Reshaping a minibinder against a Bacteroidales glycerol acyltransferase

A tryptophan projects from a helix of this Bacteroidales glycerol acyltransferase, in a site made largely of nonpolar side chains with some lysine and arginine among them. A 94-residue minibinder was modeled against this surface and altered step by step, each variant being built from the current lead and compared with it. All structures and effects on binding described here were computed, and none was tested by experiment.

Target sequence: MEQQDIMHVDVAEILKKKAPDKARFVPGFVTSWLARIIHQDEINTALARFGKCESVDFADNIVRHTLEATYTPHGIDRLDTSKRYVFVSNHPLGGLDGMVLIACIGKRFKEVRFVVNDLLMFLKPLAPIFVPVNKFGRTGNESARAINEAFAGDAQILYFPAGLCSRKQKDGICDLPWKSTFLKKAKEYGRDIVPVFFNGRNSAFFYRLAKLRKALGIKFNIEMMFLPDEMFRQRGNSFELYFGEPIPISSIDSSKSMNEWVETIRNATYKLKPTK

Starting binder: DDIKIIIIKTPLYTLIIIETDKGSIYVLKKKKSNGPLYLPIYEDEDDDDGKSILTIIIKEGDKILKEAVLKDSKENVKDIAIGLIFYYILKDDN

A model of the two together, with the target as the first chain:
Amino acid sequence: MEQQDIMHVDVAEILKKKAPDKARFVPGFVTSWLARIIHQDEINTALARFGKCESVDFADNIVRHTLEATYTPHGIDRLDTSKRYVFVSNHPLGGLDGMVLIACIGKRFKEVRFVVNDLLMFLKPLAPIFVPVNKFGRTGNESARAINEAFAGDAQILYFPAGLCSRKQKDGICDLPWKSTFLKKAKEYGRDIVPVFFNGRNSAFFYRLAKLRKALGIKFNIEMMFLPDEMFRQRGNSFELYFGEPIPISSIDSSKSMNEWVETIRNATYKLKPTK
Amino acid sequence: DDIKIIIIKTPLYTLIIIETDKGSIYVLKKKKSNGPLYLPIYEDEDDDDGKSILTIIIKEGDKILKEAVLKDSKENVKDIAIGLIFYYILKDDN
């Protein structure tokens, strides 16, 4: 099951390829609906306009020109560009946040690799950046090798430790529990950790659908089909990003368990959110 | 203006019923057979306040397994209904 690079989105063809035994049963109004929800025409316009750009420039052009959005990084200028970091961020948007991070960090540090399993990783201009982590057991050797090669190299590593985008929980909208792989690899390869707080949220519809799906006992994340529509709902918006001080990897010692360190770093990330 | 979605699961098929005040659509998916059958959905000409009540019932035979109610915009309710149709067409049974 290899990922395919896409320079032209055709949802009907994707469906035939990914579910050939079922694609002929999907009614035309459902296929048309899906093309609208994923914004097939707008994505194809963006691929036609910017598809030959380098990956960082492609992400920036999607944000600034396709979405007419802006972003303001705080604290990134204090970071030493000669060092190899792991940037760890909350994941509130499920796609656009990743593109903003690529644009923002890639402009300053020039070379970035992103450990994420996101629908946007199928777009050919972004493919060089993404390090796939889908289901370690199923693609375990390939995913582990790709992660190790990225951490061993000179690129900055961008990471969403929660894996999925944020959900509405009893204390508000926040990430699901963070996994520990980013920290284990940062220790193994001697990379300091830079926490990044991304200030954003999806529409209330996204969170209500996630709650509804769970109440119905549906384990498939149906709400994730709407992430492209959520991205286009952000048209014209402004985003604030807050970069914390690097956490020296040498400070991650035996005084706490690995899971306690992960939670400490997650909490430090959320503390970057302005209190205003 | 209210929409009710009833999902009936049996060993032989899954039936999705979408009920509106203008009529109903039925989507029948037989296991290991041809694709679903459905009737057209009638849409209201005008929406009242832009809000709809969506009721979703999942049944096994006559037994209700799950039930949920949601009030949202008519656009969002339609998106949920079509999204559920898509999910159940592509879902492997059992």

The starting binder presented a helix and several strands. On its helix, D79 hydrogen-bonded to that tryptophan, target W33, and formed a salt bridge with target R36, while I80, I82, F86 and Y87 met nonpolar side chains. Its strands reached target F25, P27, L212 and L216, and binder D72 and D92 paired with target R208 and K22, respectively.

The first variant combined K66M in the sixth strand with Y88P in the helix and was predicted to be severely damaging. Binder K66 had rested against target L216, and Y88 had grazed target I218, but the variant could not be placed reliably on the target. Proline lacks the backbone hydrogen that a helix needs, so a disrupted helix was a plausible cause, although neither change was tried alone.

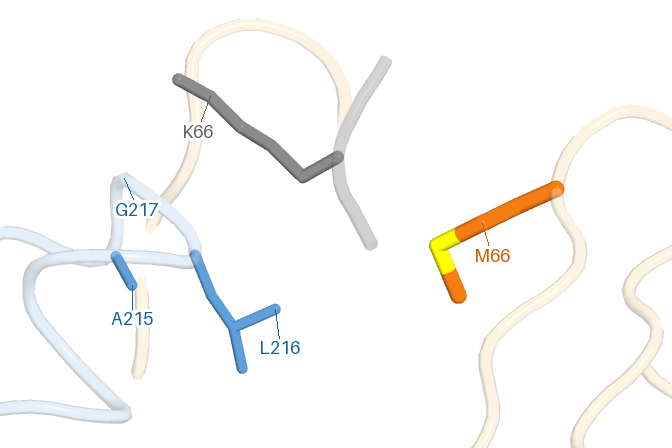
K66M near target A215, L216 and G217, with the variant laid onto the earlier pose, the old side chain in gray, the new one in orange and target residues in blue. Throughout, dashed lines are the polar contacts of just the one model drawn; a bond that most other predictions lack is treated as absent in the text.

N76D, in the binder helix, left predicted affinity about the same. The aspartate kept the contact with target F205 and added a salt bridge to target R208, while binder A68 lost touch with target L216. The extra charge pair may have done little more than replace interactions with water. The starting design remained the current lead.

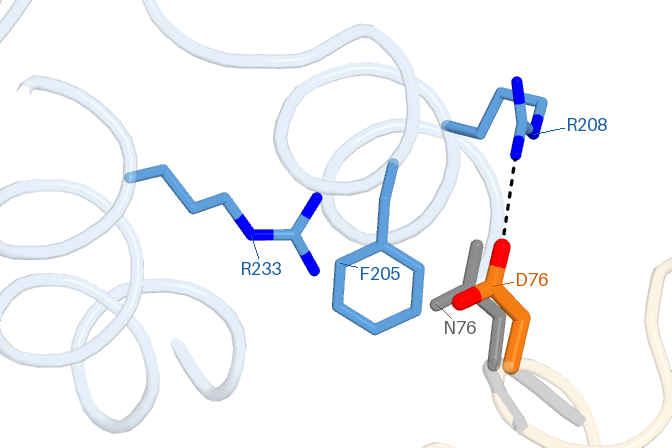
N76D beside target F205, R208 and R233.

K29F, in the third strand, was predicted to be tolerated, with no real gain. Neither lysine nor phenylalanine made a lasting contact with the target, so the added ring apparently had nothing to bury itself against. The change was not kept.

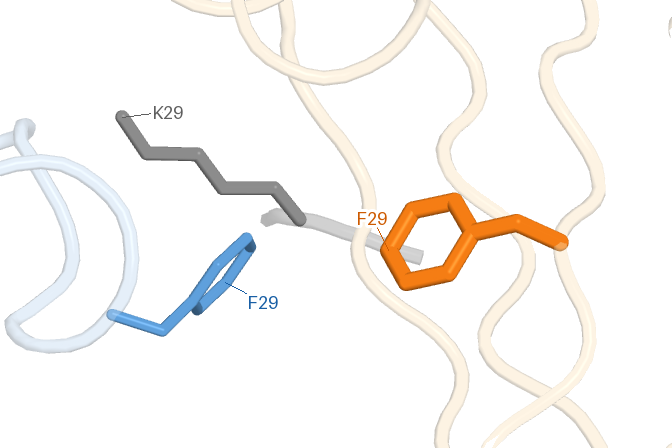
K29F and target F29, with the old binder laid onto the new pose.

Two helix changes, D79N and G83L, together came out ahead in the prediction. Binder G83 had only brushed target W33 and M225, whereas leucine nestled among target W33, L209, I222, M225 and F226. Binder N79 kept the hydrogen bond to target W33 and the contact with F226 but gave up the salt bridge to R36. Binder A68, F86 and Y87 lost contact with target L216, M225 and F220, respectively.

Leucine can fill a nonpolar hollow that glycine leaves empty, and it is also better suited to a helix. That made it the likelier source of the gain, though the pairing left the credit uncertain. This variant became the current lead.

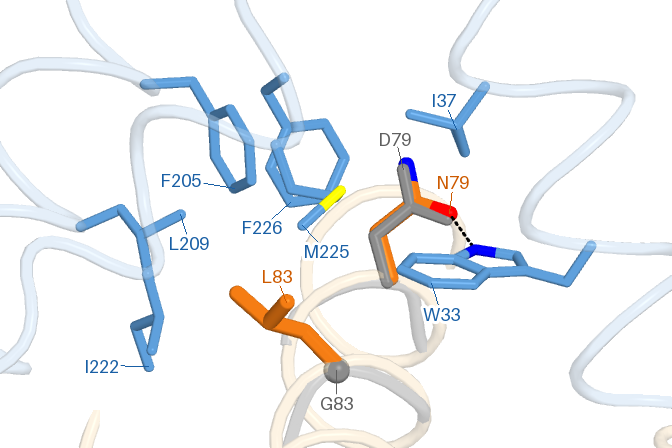
D79N and G83L among target W33, I37, F205, L209, I222, M225 and F226.

With I41L, in the fourth strand, predicted affinity decreased sharply. Isoleucine had lain against target F29, but leucine found no steady partner, and binder L90 also lost its packing against target K22. Although the two side chains are the same size, isoleucine branches closer to the backbone and generally suits strands better, which may have mattered here. I41 was retained.

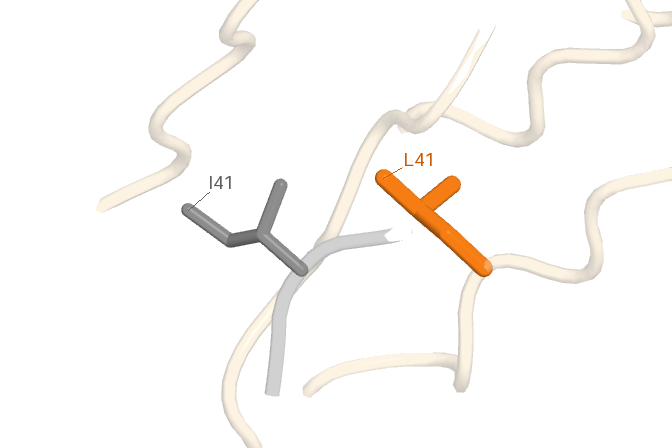
I41L, with the old binder laid onto the new pose and no target residue near enough to draw.

Pairing L70I in the sixth strand with L83D in the helix was expected to reduce affinity greatly. Binder L70 had touched target L212, and L83 had occupied the hollow beside target W33, but the variant yielded no dependable binding arrangement. Burying a carboxylate among nonpolar groups strips away its water without supplying a partner, so L83D was the more probable cause, though L70I may have contributed. Both were discarded.

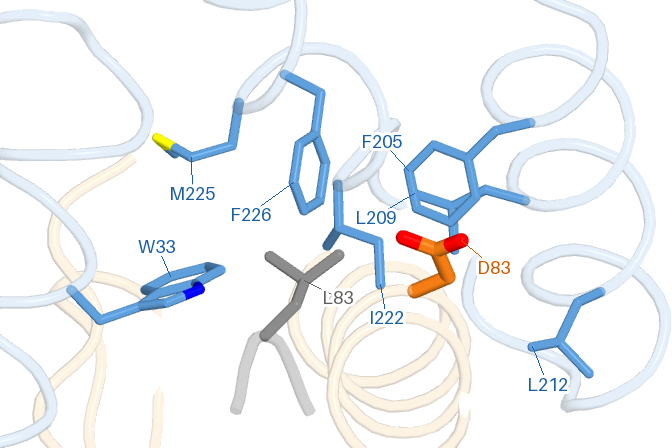
L83D among target W33, L209, I222, M225 and F226, with the variant laid onto the earlier pose.

A variant carrying N34Y in a loop and I89F in the helix came out far behind in the prediction. Binder position 34 had no stable contact before or after, and F89 met target F25 and V26 just as isoleucine had. However, the binder shifted on the target, and its F86 lost target L15. The bulkier ring may have forced that movement, but the tyrosine could not be ruled out. The current lead stood.

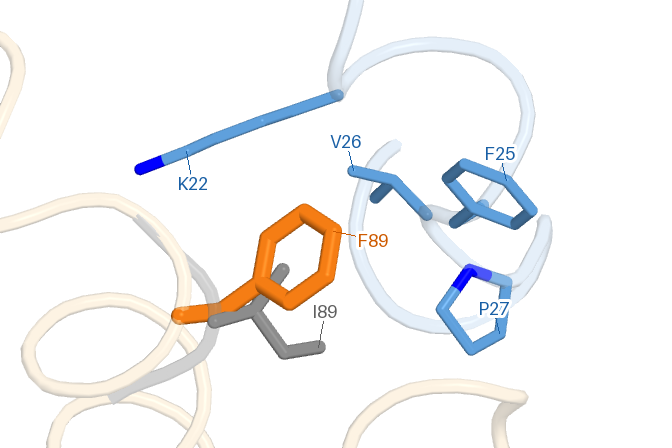
I89F beside target K22, F25, V26 and P27.

G35F, in the fourth strand, was predicted to be advantageous. Glycine had skimmed target F25, and phenylalanine itself made no persistent target contact. Elsewhere, binder I8 gained contact with target P27, and binder T10 and P11 with target F25, while binder I58 and I89 lost target L216 and V26, respectively. The benefit therefore seemed indirect, perhaps arising from a change in how the first strand and its loop sat. G35F was carried forward.

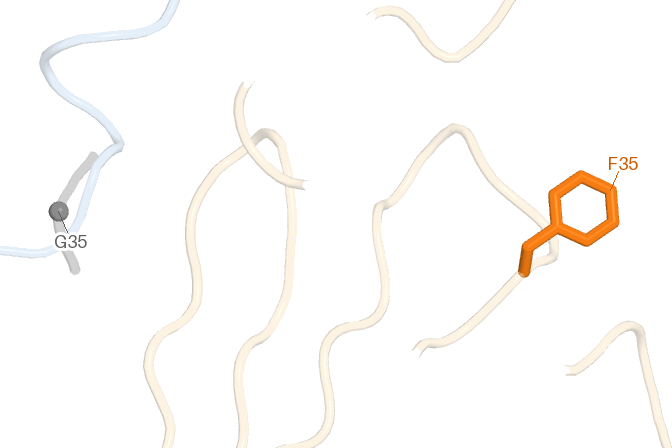
G35F, with the old binder laid onto the new pose and no target residue within drawing range.

When L15E in the binder's second strand was combined with L90F in its helix, predicted affinity decreased steeply. Binder F90 kept the packing and backbone hydrogen bond with target K22 and also reached target L15, A19 and V26, while binder F86 regained target M225. Binder E15, however, lost leucine's contact with target F29, and the contacts of binder I8, T10 and P11 disappeared. Placing a charge against an aromatic surface may have outweighed any benefit from the larger ring. Neither change was kept.

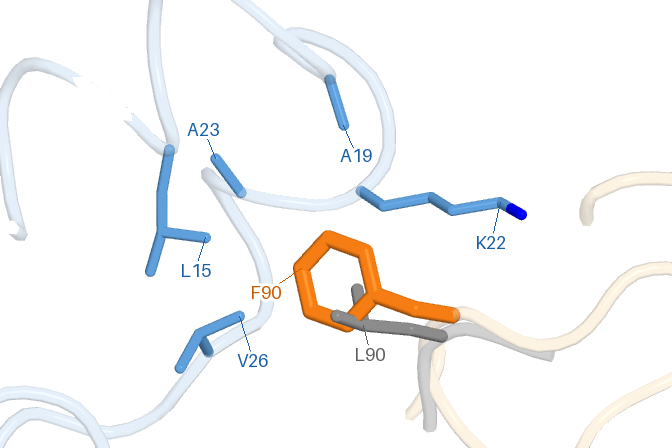
L90F with target L15, A19, K22, A23 and V26.

L12V in a loop and A68L in the sixth strand were together predicted to be highly damaging. Binder L68 made firmer contact than alanine, settling against target A215 and L216, and binder K66, L70 and I85 also gained contacts. The shorter V12 lost leucine's hold on target K22 and F25, and binder I8, T10 and P11 again came away. Gains elsewhere apparently could not repay the losses around target F25, and the variant was dropped.

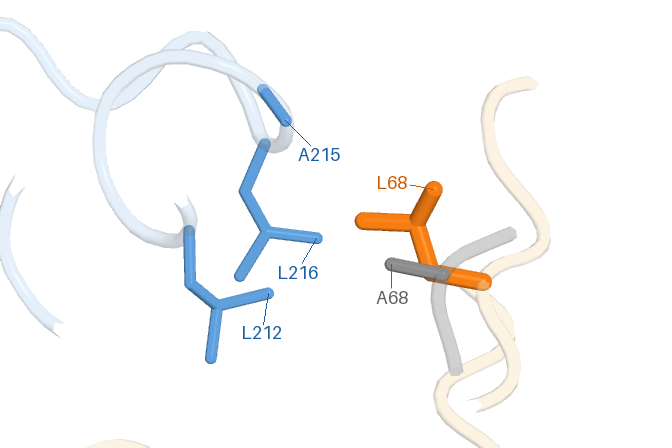
A68L beside target L212, A215 and L216.

P36L in the fourth strand, together with N79D in the helix, was expected to enhance affinity. Returning to aspartate restored the salt bridge to target R36 while preserving the hydrogen bond to target W33 and the contact with F226. Binder P36 no longer had a steady target contact by this stage, and leucine made none either. The recovered charge pair offered a visible explanation, but replacing proline could also have steadied the strand. Both changes entered the current lead.

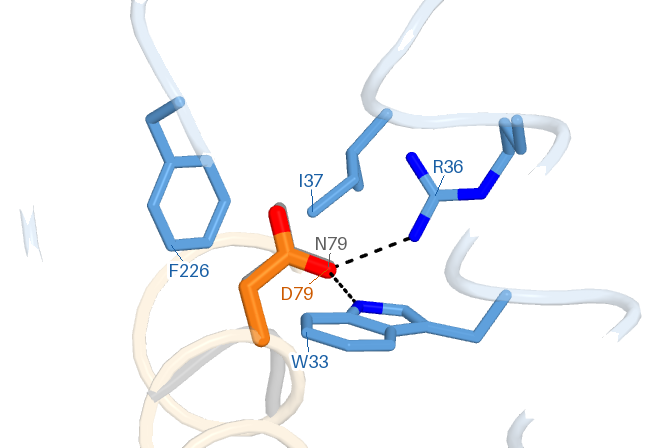
N79D with target W33, R36, I37 and F226.

S24D, in the third strand, came out about level in the prediction. Neither residue engaged the target consistently, so the added charge presumably had little to act on. Serine stayed.

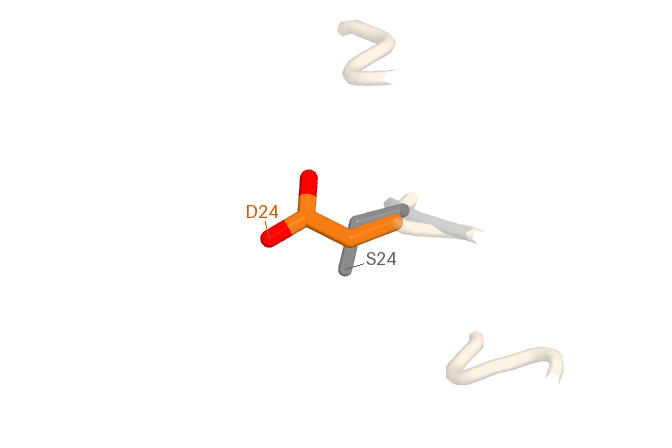
S24D, with no target residue close enough to be shown.

The helix change N76Y made little difference to predicted affinity. Tyrosine kept the contact with target F205 and also lay against target R233, forming a hydrogen bond to it. As with aspartate at this position, the added interactions brought no evident benefit, and the contacts did not reveal why. N76 was retained.

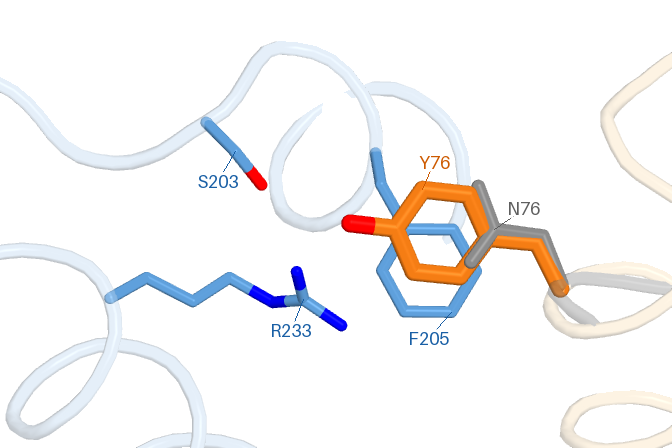
N76Y near target S203, F205 and R233.

D72N, in the sixth strand, was predicted to be tolerated but no better. The salt bridge to target R208 gave way to a glancing contact, suggesting that this charge pair contributed little. The current lead was unchanged.

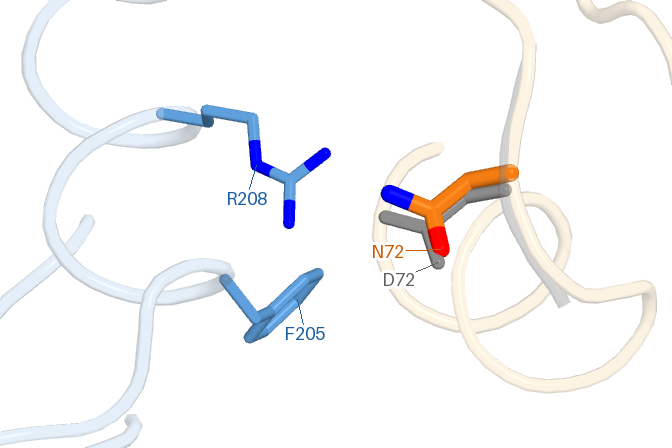
D72N beside target F205 and R208.

Combining Y13R in the second strand with Y87E in the helix was expected to reduce affinity by a wide margin. Binder Y13 had covered target F25 and P27 and hydrogen-bonded to the backbone of F25, and arginine kept none of this. Binder Y87 had spanned target I218, F220 and I222, whereas glutamate reached only I222. Binder I8, T10 and P11 lost their contacts, although Y38, I58 and A68 gained some. Both changes put a charge where a ring had met nonpolar surface, so either could have been responsible. Neither was adopted.

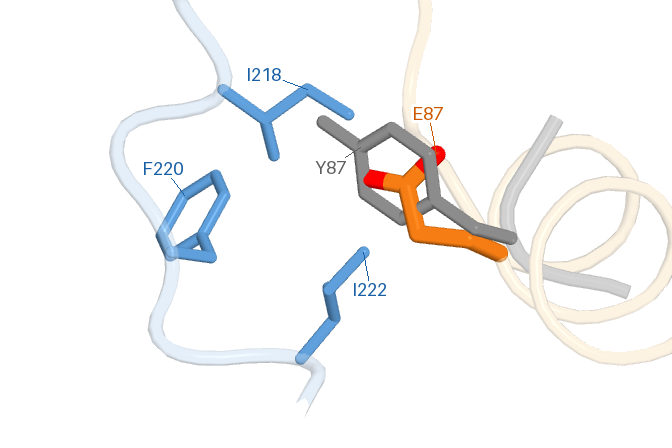
Y87E beside target I218, F220 and I222.

The best design overall carried G35F, P36L and G83L, with position 79 back at its original aspartate. It came out far ahead of the starting binder in the prediction, and its interface was modeled with confidence.

Final binder: DDIKIIIIKTPLYTLIIIETDKGSIYVLKKKKSNFLLYLPIYEDEDDDDGKSILTIIIKEGDKILKEAVLKDSKENVKDIAILLIFYYILKDDN

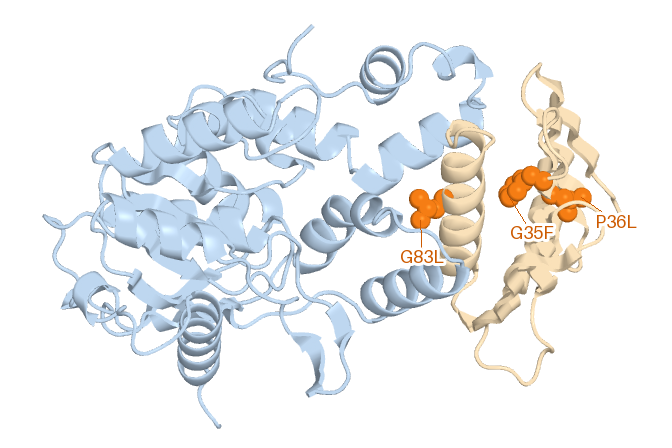
The whole final complex, with the target in pale blue, the binder in pale orange and the side chains that differ from the start as orange spheres.

For this target, the predictions favored a binder helix with a broad nonpolar face. That meant leucine at 83 in the hollow beside target W33, isoleucines at 80 and 82, F86 against target V30 and L34, and Y87 across target I218, F220 and I222. Aspartate at 79 suited target W33 and R36, though its benefit was never isolated, while adding or removing polar contacts at binder positions 72 and 76 mattered little.

The predictions also favored covering target F25, P27 and F29 with nonpolar or aromatic side chains, notably binder L12, Y13 and L15, supported by I8, T10 and P11. Isoleucine was preferred to leucine at 41, and phenylalanine at 35, and possibly leucine at 36, appeared to help indirectly. Judging from paired changes, the things to avoid were proline within the helix, charges at binder positions 13, 15, 83 and 87, a shorter side chain at 12 and extra bulk at 89.